# Editing a minibinder against a Bacillus YokE-like PH domain

How do you fit a small helical protein against a surface that is greasy in some places and charged in others? Covering hydrophobic groups usually pays, but stripping water from a charge has a cost. That was the problem posed by the strands and loops of our target, a YokE-like PH domain-containing protein from Bacillus.

The target: MKNIKTAMTLVQSHLNENEIIENSLYGMFQYQVFGMGSQRKGILVATNERMCFYTKYLGSETFKVFNYAKINSIDVEKGLLTGKKIIFFHDGEREVMNLIEEGDLERFAVFVKEKIMILK

The starting binder, 68 residues long: MELSPEEQEAWEFVKANPDEFRDFAREKGLTAEQLLVIYDKVEYLYKKEITPKIQAAFAKAIIDQANN

Modelled complex:
């Protein structure tokens, strides 16, 4: 997936009818393939209902859902090689997005922290 | 979270042979994306063992693999 405009359009088609994107980040999301870690460029959105990550690579789509109720924490950290990154724990697993090209990391984290706080 | 066997091998290699890590990564076919994940994992798991030389070795390997 090559640009944020296309990513935004495509991710909206996977959302619920009345779901509203409140914050978004475009960058490299880390994931595992057969235990080996890698990363893929895509869009992470925080909506009125949930967080979601969307990417499309070589015709294959990935749409991951991170329900706010299962997000344990979210933080912004500065990586030594990659600049600022966003880190959250979802269902006990550490999730990372770095090399952010678009979006406000701090605003995104604050929004999600507020969603998490309301559910407690 | 833990290192996979291949990721563990890379971590052990760079600690012992930082100057040869770029060649190691190329020979193993580790992509820039994979190297970045390995670095993030070791930064989280083994932060105190990351020397400036290890950091530079990762940076060089990542740049090299990103250009291939």

Nothing here was measured; every structure and outcome came from computational prediction.

At the outset, the binder's third helix lay across the target's strands and reached its L80 and L81 loop. The first helix met target M36, and the fourth met target L81. Each design was compared with the best so far, which I'll call the parent sequence.

## E43W

Relative to the parent sequence, E43W seemed to disfavor complex formation in the prediction. Binder E43, on the third helix, had formed a salt bridge with target K85 and rested against target L80, hydrogen bonding to its backbone. Tryptophan yielded no reliable binding arrangement, perhaps through lost charge or added bulk.

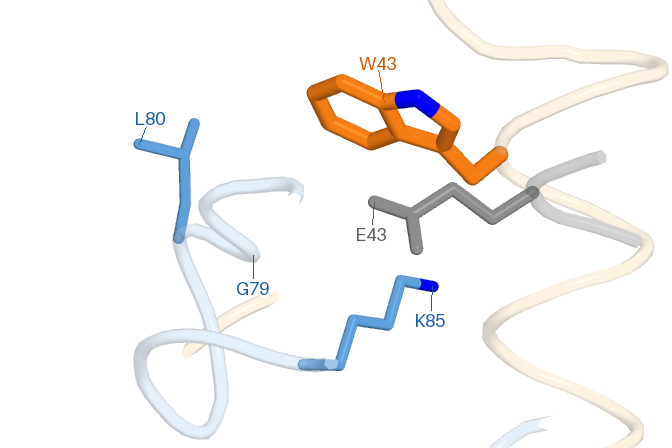
E43W beside target G79, L80 and K85, with the old side chain gray, the new one orange and target residues blue. Only one of the repeated predictions is pictured each time, with dashes for its possible hydrogen bonds; some don't hold up in repeat predictions, and the text doesn't count them.

## Q55S

Here was the call for Q55S: predicted binding went down. Binder Q55, on the fourth helix, had leaned on target L81. With serine, the binder could not be placed with confidence, possibly because the side chain fell short of that loop.

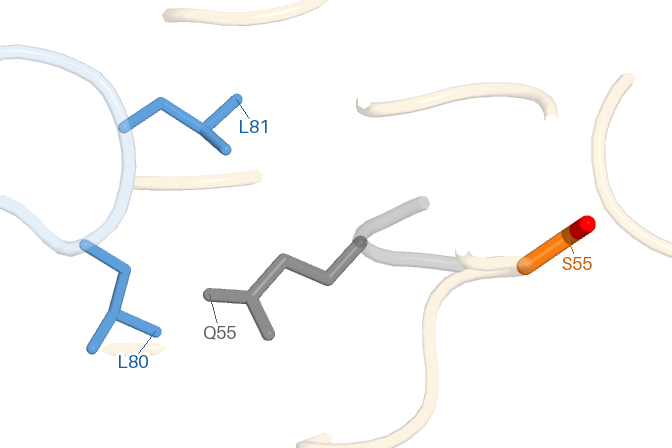
Q55S laid onto the earlier design's pose, near target L80 and L81.

## E33D

In computed standing, E33D far outperformed the parent sequence. On the third helix, glutamate had simply touched target Q39; aspartate kept that contact and added a hydrogen bond. Being one carbon shorter plausibly put the same charge at a better distance from the amide. This edit was carried forward.

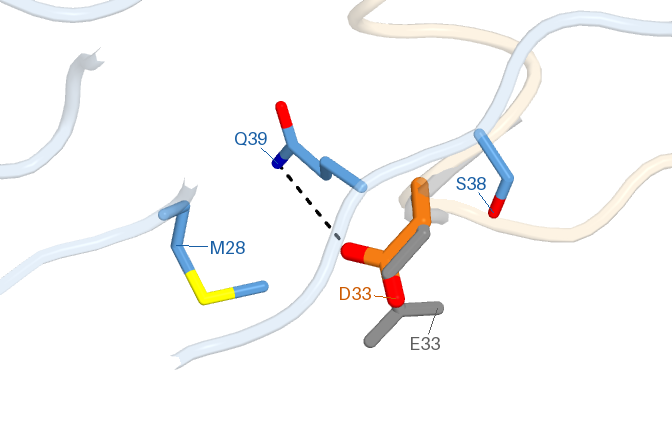
E33D with target M28, S38 and Q39.

## D40N

The model's output for D40N was impaired binding. Binder D40, midway along the third helix, had touched target Q30 and V96 and formed salt bridges with target K85 and R94. Asparagine preserved the packing but replaced the bridges with a hydrogen bond to R94. Although binder Y39 gained contact with target L80, the lost charge apparently mattered more.

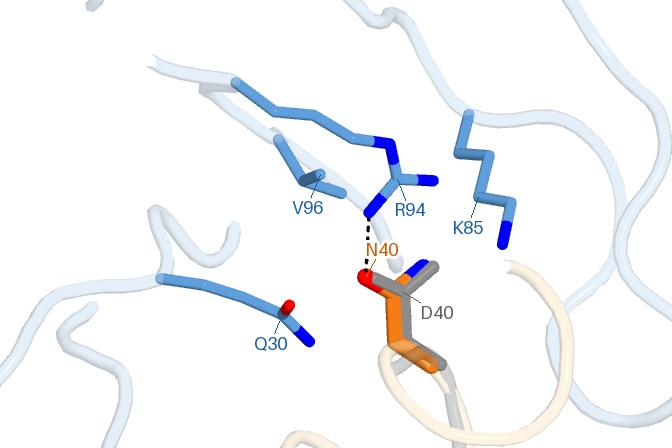
D40N among target Q30, K85, R94 and V96.

## D40L

The affinity predicted for D40L trailed that of the parent sequence by a wide margin, and no dependable complex emerged. Leucine cannot pair with target K85 and R94 as aspartate had, or even hydrogen bond like asparagine, which may explain the steeper fall.

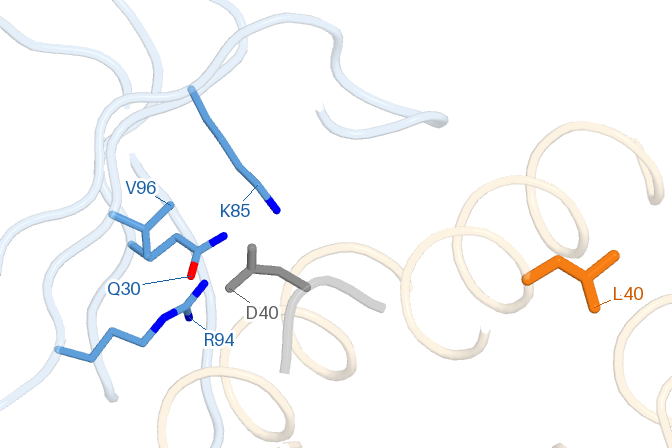
D40L overlaid on the earlier pose, with target Q30, K85, R94 and V96.

## L36I

Compared with the parent sequence, L36I appeared to favor the modelled complex. Both isomers touched target Q39 from the third helix, so the gains lay elsewhere: binder Y39 and E43 picked up contact with target L80, and binder Q55 hydrogen bonded to its backbone. Branching closer to the main chain may have adjusted how the helix sat. The edit was kept.

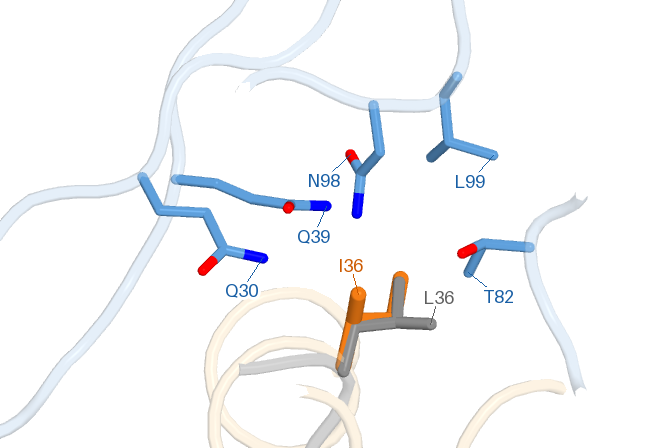
L36I with target Q30, Q39, T82, N98 and L99.

## Y39F

For Y39F, the call was that predicted binding rose. Either ring reached from the third helix to target L80 and L81, and binder loop residue I50 now met L80 too. Shedding the hydroxyl probably suited those oily leucines. This edit joined E33D and L36I in the parent sequence.

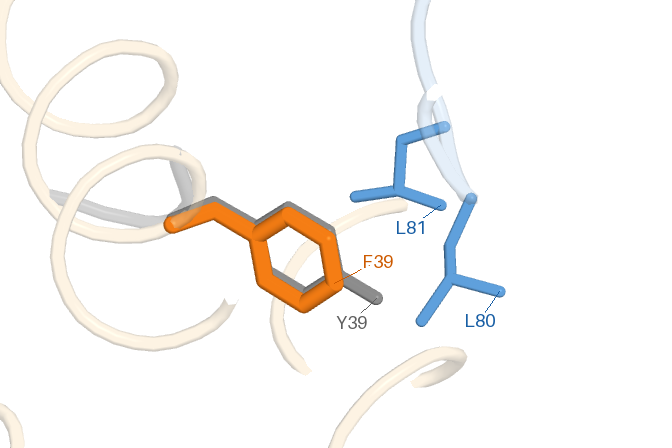
Y39F beside target L80 and L81.

## E43R

E43R greatly underperformed the parent sequence in the calculations, leaving no convincing placement. Where glutamate had engaged target L80 and K85, arginine would bring a positive charge toward the lysine. Taken with the tryptophan design, this suggested a preference for a modestly sized acid.

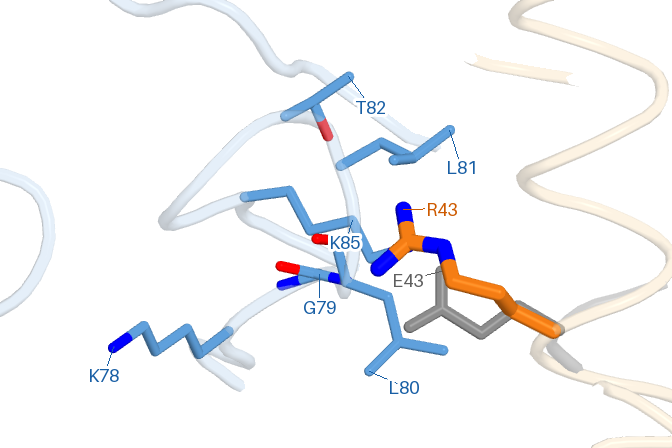
E43R superimposed on the earlier pose, near target K78 through T82 and K85.

## Q34Y

For Q34Y, the model returned severely impaired binding. Glutamine on the third helix had touched target M36, and tyrosine reached target G37 as well. But consider the binder's first helix: E6 and E7 lost contact with M36, and E7 lost its hydrogen bond to the G37 backbone. The ring may have crowded them out.

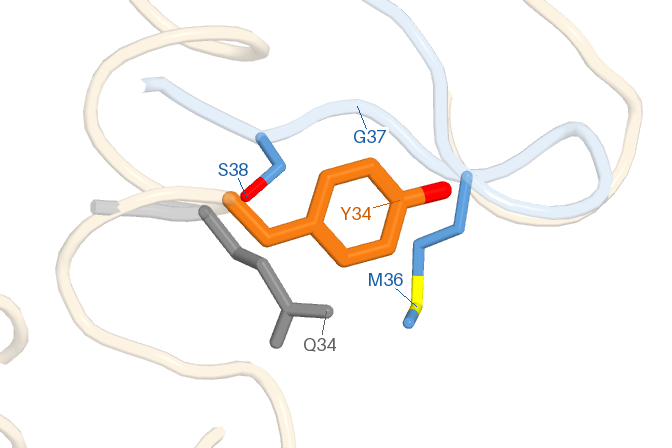
Q34Y against target M36, G37 and S38.

## L30F

The expected affinity with L30F roughly equalled that of the parent sequence. This binder loop residue went from grazing target M36 to resting against it, and binder V37 gained contact with target Q39. The added contacts brought no evident benefit, and leucine stayed.

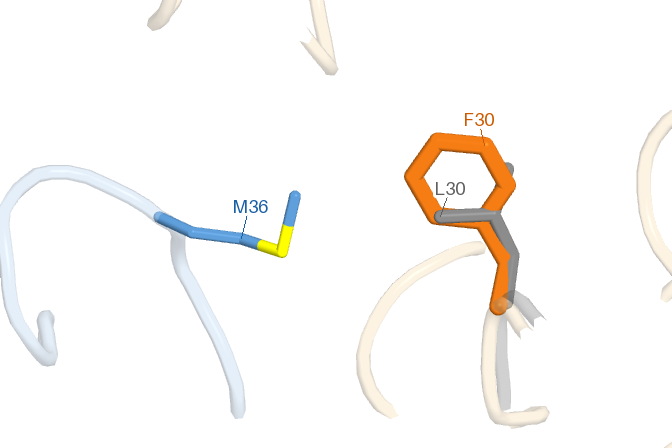
L30F next to target M36.

## D40E

Relative to the parent sequence, D40E seemed to leave predicted complex formation unaffected. Glutamate retained the contacts with target Q30 and V96 and the salt bridges to target K85 and R94, while also lying against K85. Charge thus appeared to matter more than length here. Aspartate was retained.

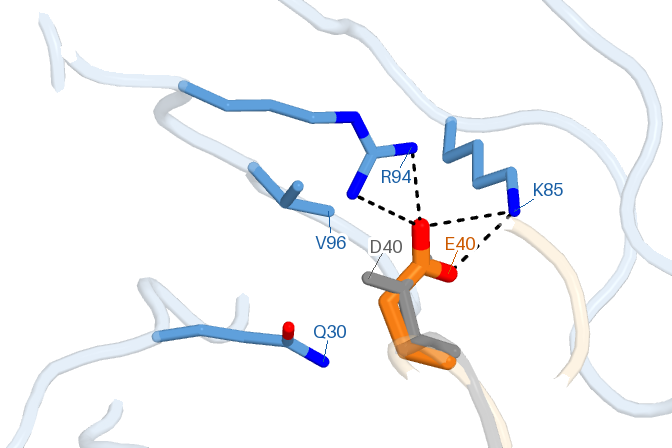
D40E amid target Q30, K85, R94 and V96.

## Y44E

The call for Y44E was essentially flat computed binding. Tyrosine, on the third helix, had lain against target F89 and R94. Glutamate gave up F89 and formed a salt bridge with R94, but approached the like charge of target E77; binder M1 also gained contact with R94. Gains and losses may have cancelled, and the edit was dropped.

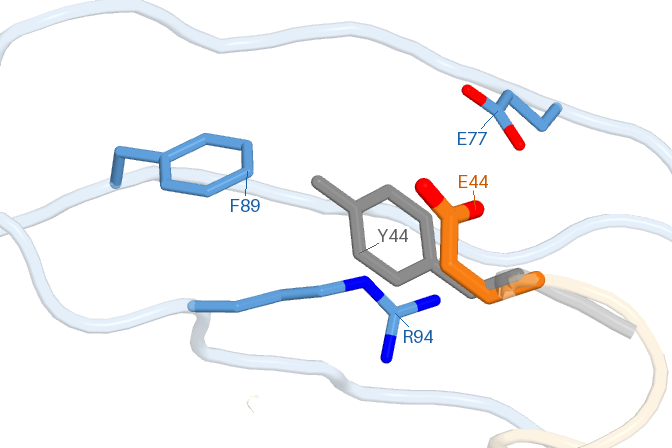
Y44E with target E77, F89 and R94.

## Q55I

In predicted standing, Q55I about matched the parent sequence and was not adopted. Glutamine had touched target L81 and hydrogen bonded to the backbone of target L80; isoleucine simply nestled against L80. Unlike serine in the earlier background, it perhaps had enough bulk to support the loop.

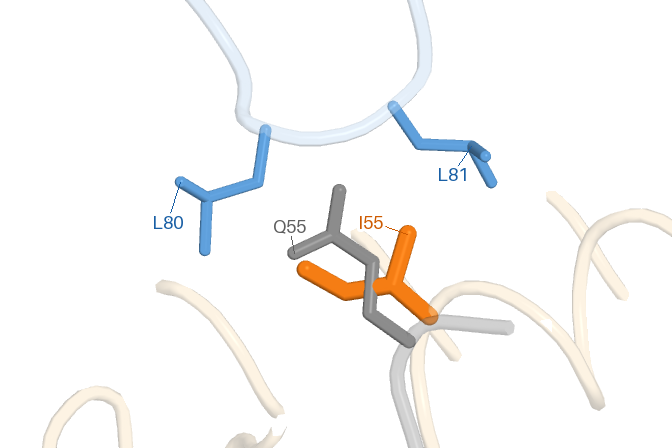
Q55I near target L80 and L81.

## Q34M

The model reported essentially unaltered binding for Q34M. Methionine met target M36 just as glutamine had, suggesting that a slender, flexible chain fitted where tyrosine's ring had been disruptive. The parent sequence kept glutamine.

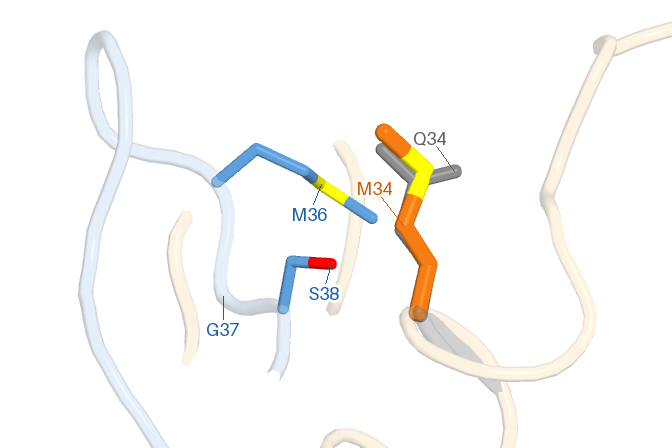
Q34M alongside target M36, G37 and S38.

## Y44R

The computed affinity with Y44R trailed that of the parent sequence. Arginine lost target F89 and sat against target R94, where repulsion was likely. Binder S4 gained contact with target G35, but binder E6, D40 and I50 parted from target M36, Q30 and L80, respectively, hinting at a wider disturbance.

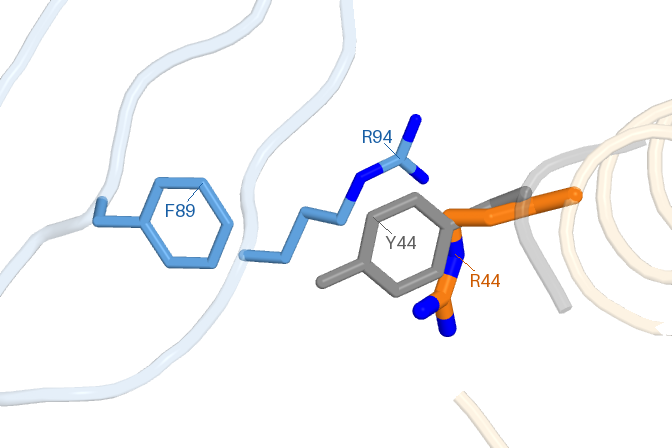
Y44R beside target F89 and R94.

## F58S

Against the parent sequence, F58S was predicted to strongly disfavor complex formation, and no trustworthy arrangement was found. Binder F58, on the fourth helix, had only brushed target L81, so its interface contacts did not explain the result. The ring may have supported the binder's own fold.

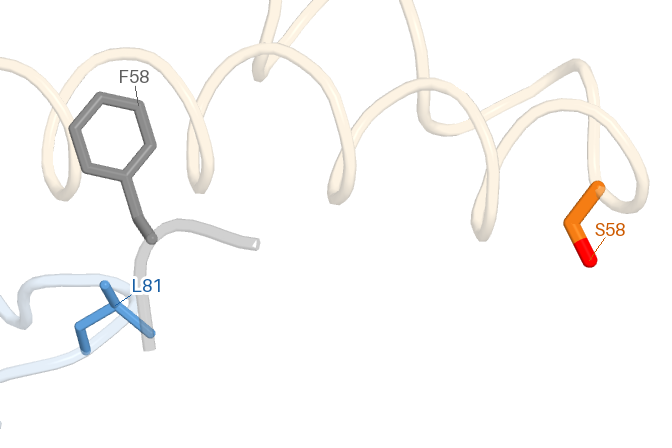
F58S placed on the earlier pose, near target L81.

## E33D, L36I and Y39F together

The best design overall carried these three edits. It ranked far above the start, with a confidently predicted interface.

Its sequence: MELSPEEQEAWEFVKANPDEFRDFAREKGLTADQLIVIFDKVEYLYKKEITPKIQAAFAKAIIDQANN

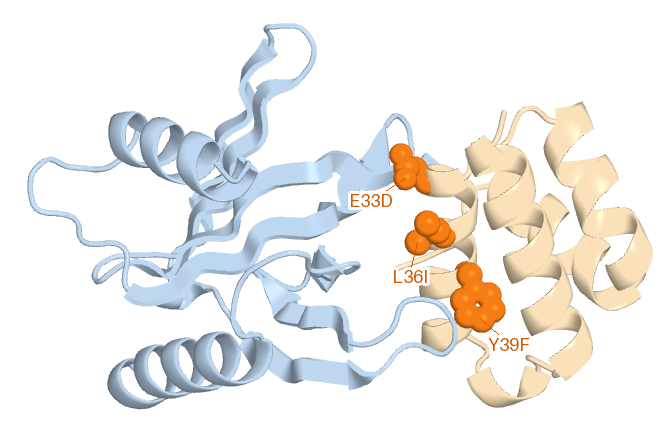
The whole final complex, with the target pale blue, the binder pale orange and the side chains changed by E33D, L36I and Y39F as orange spheres.

So what did this target want from a binder? The predictions favored an interface carried by the third helix, with acids at binder positions 40 and 43 facing the target's K85 and R94 patch. Either acid served at 40. They preferred aspartate at 33 and isoleucine at 36 beside target Q39, and phenylalanine at 39 against the target's leucine loop.

Around that center, they accepted glutamine or methionine at binder position 34, tyrosine or glutamate at 44, and glutamine or isoleucine at 55, and they favored keeping phenylalanine at 58. They weighed against removing the acid at 40 or 43, placing arginine at 43 or 44, putting a bulky ring at 34, and shrinking 55 or 58 to serine.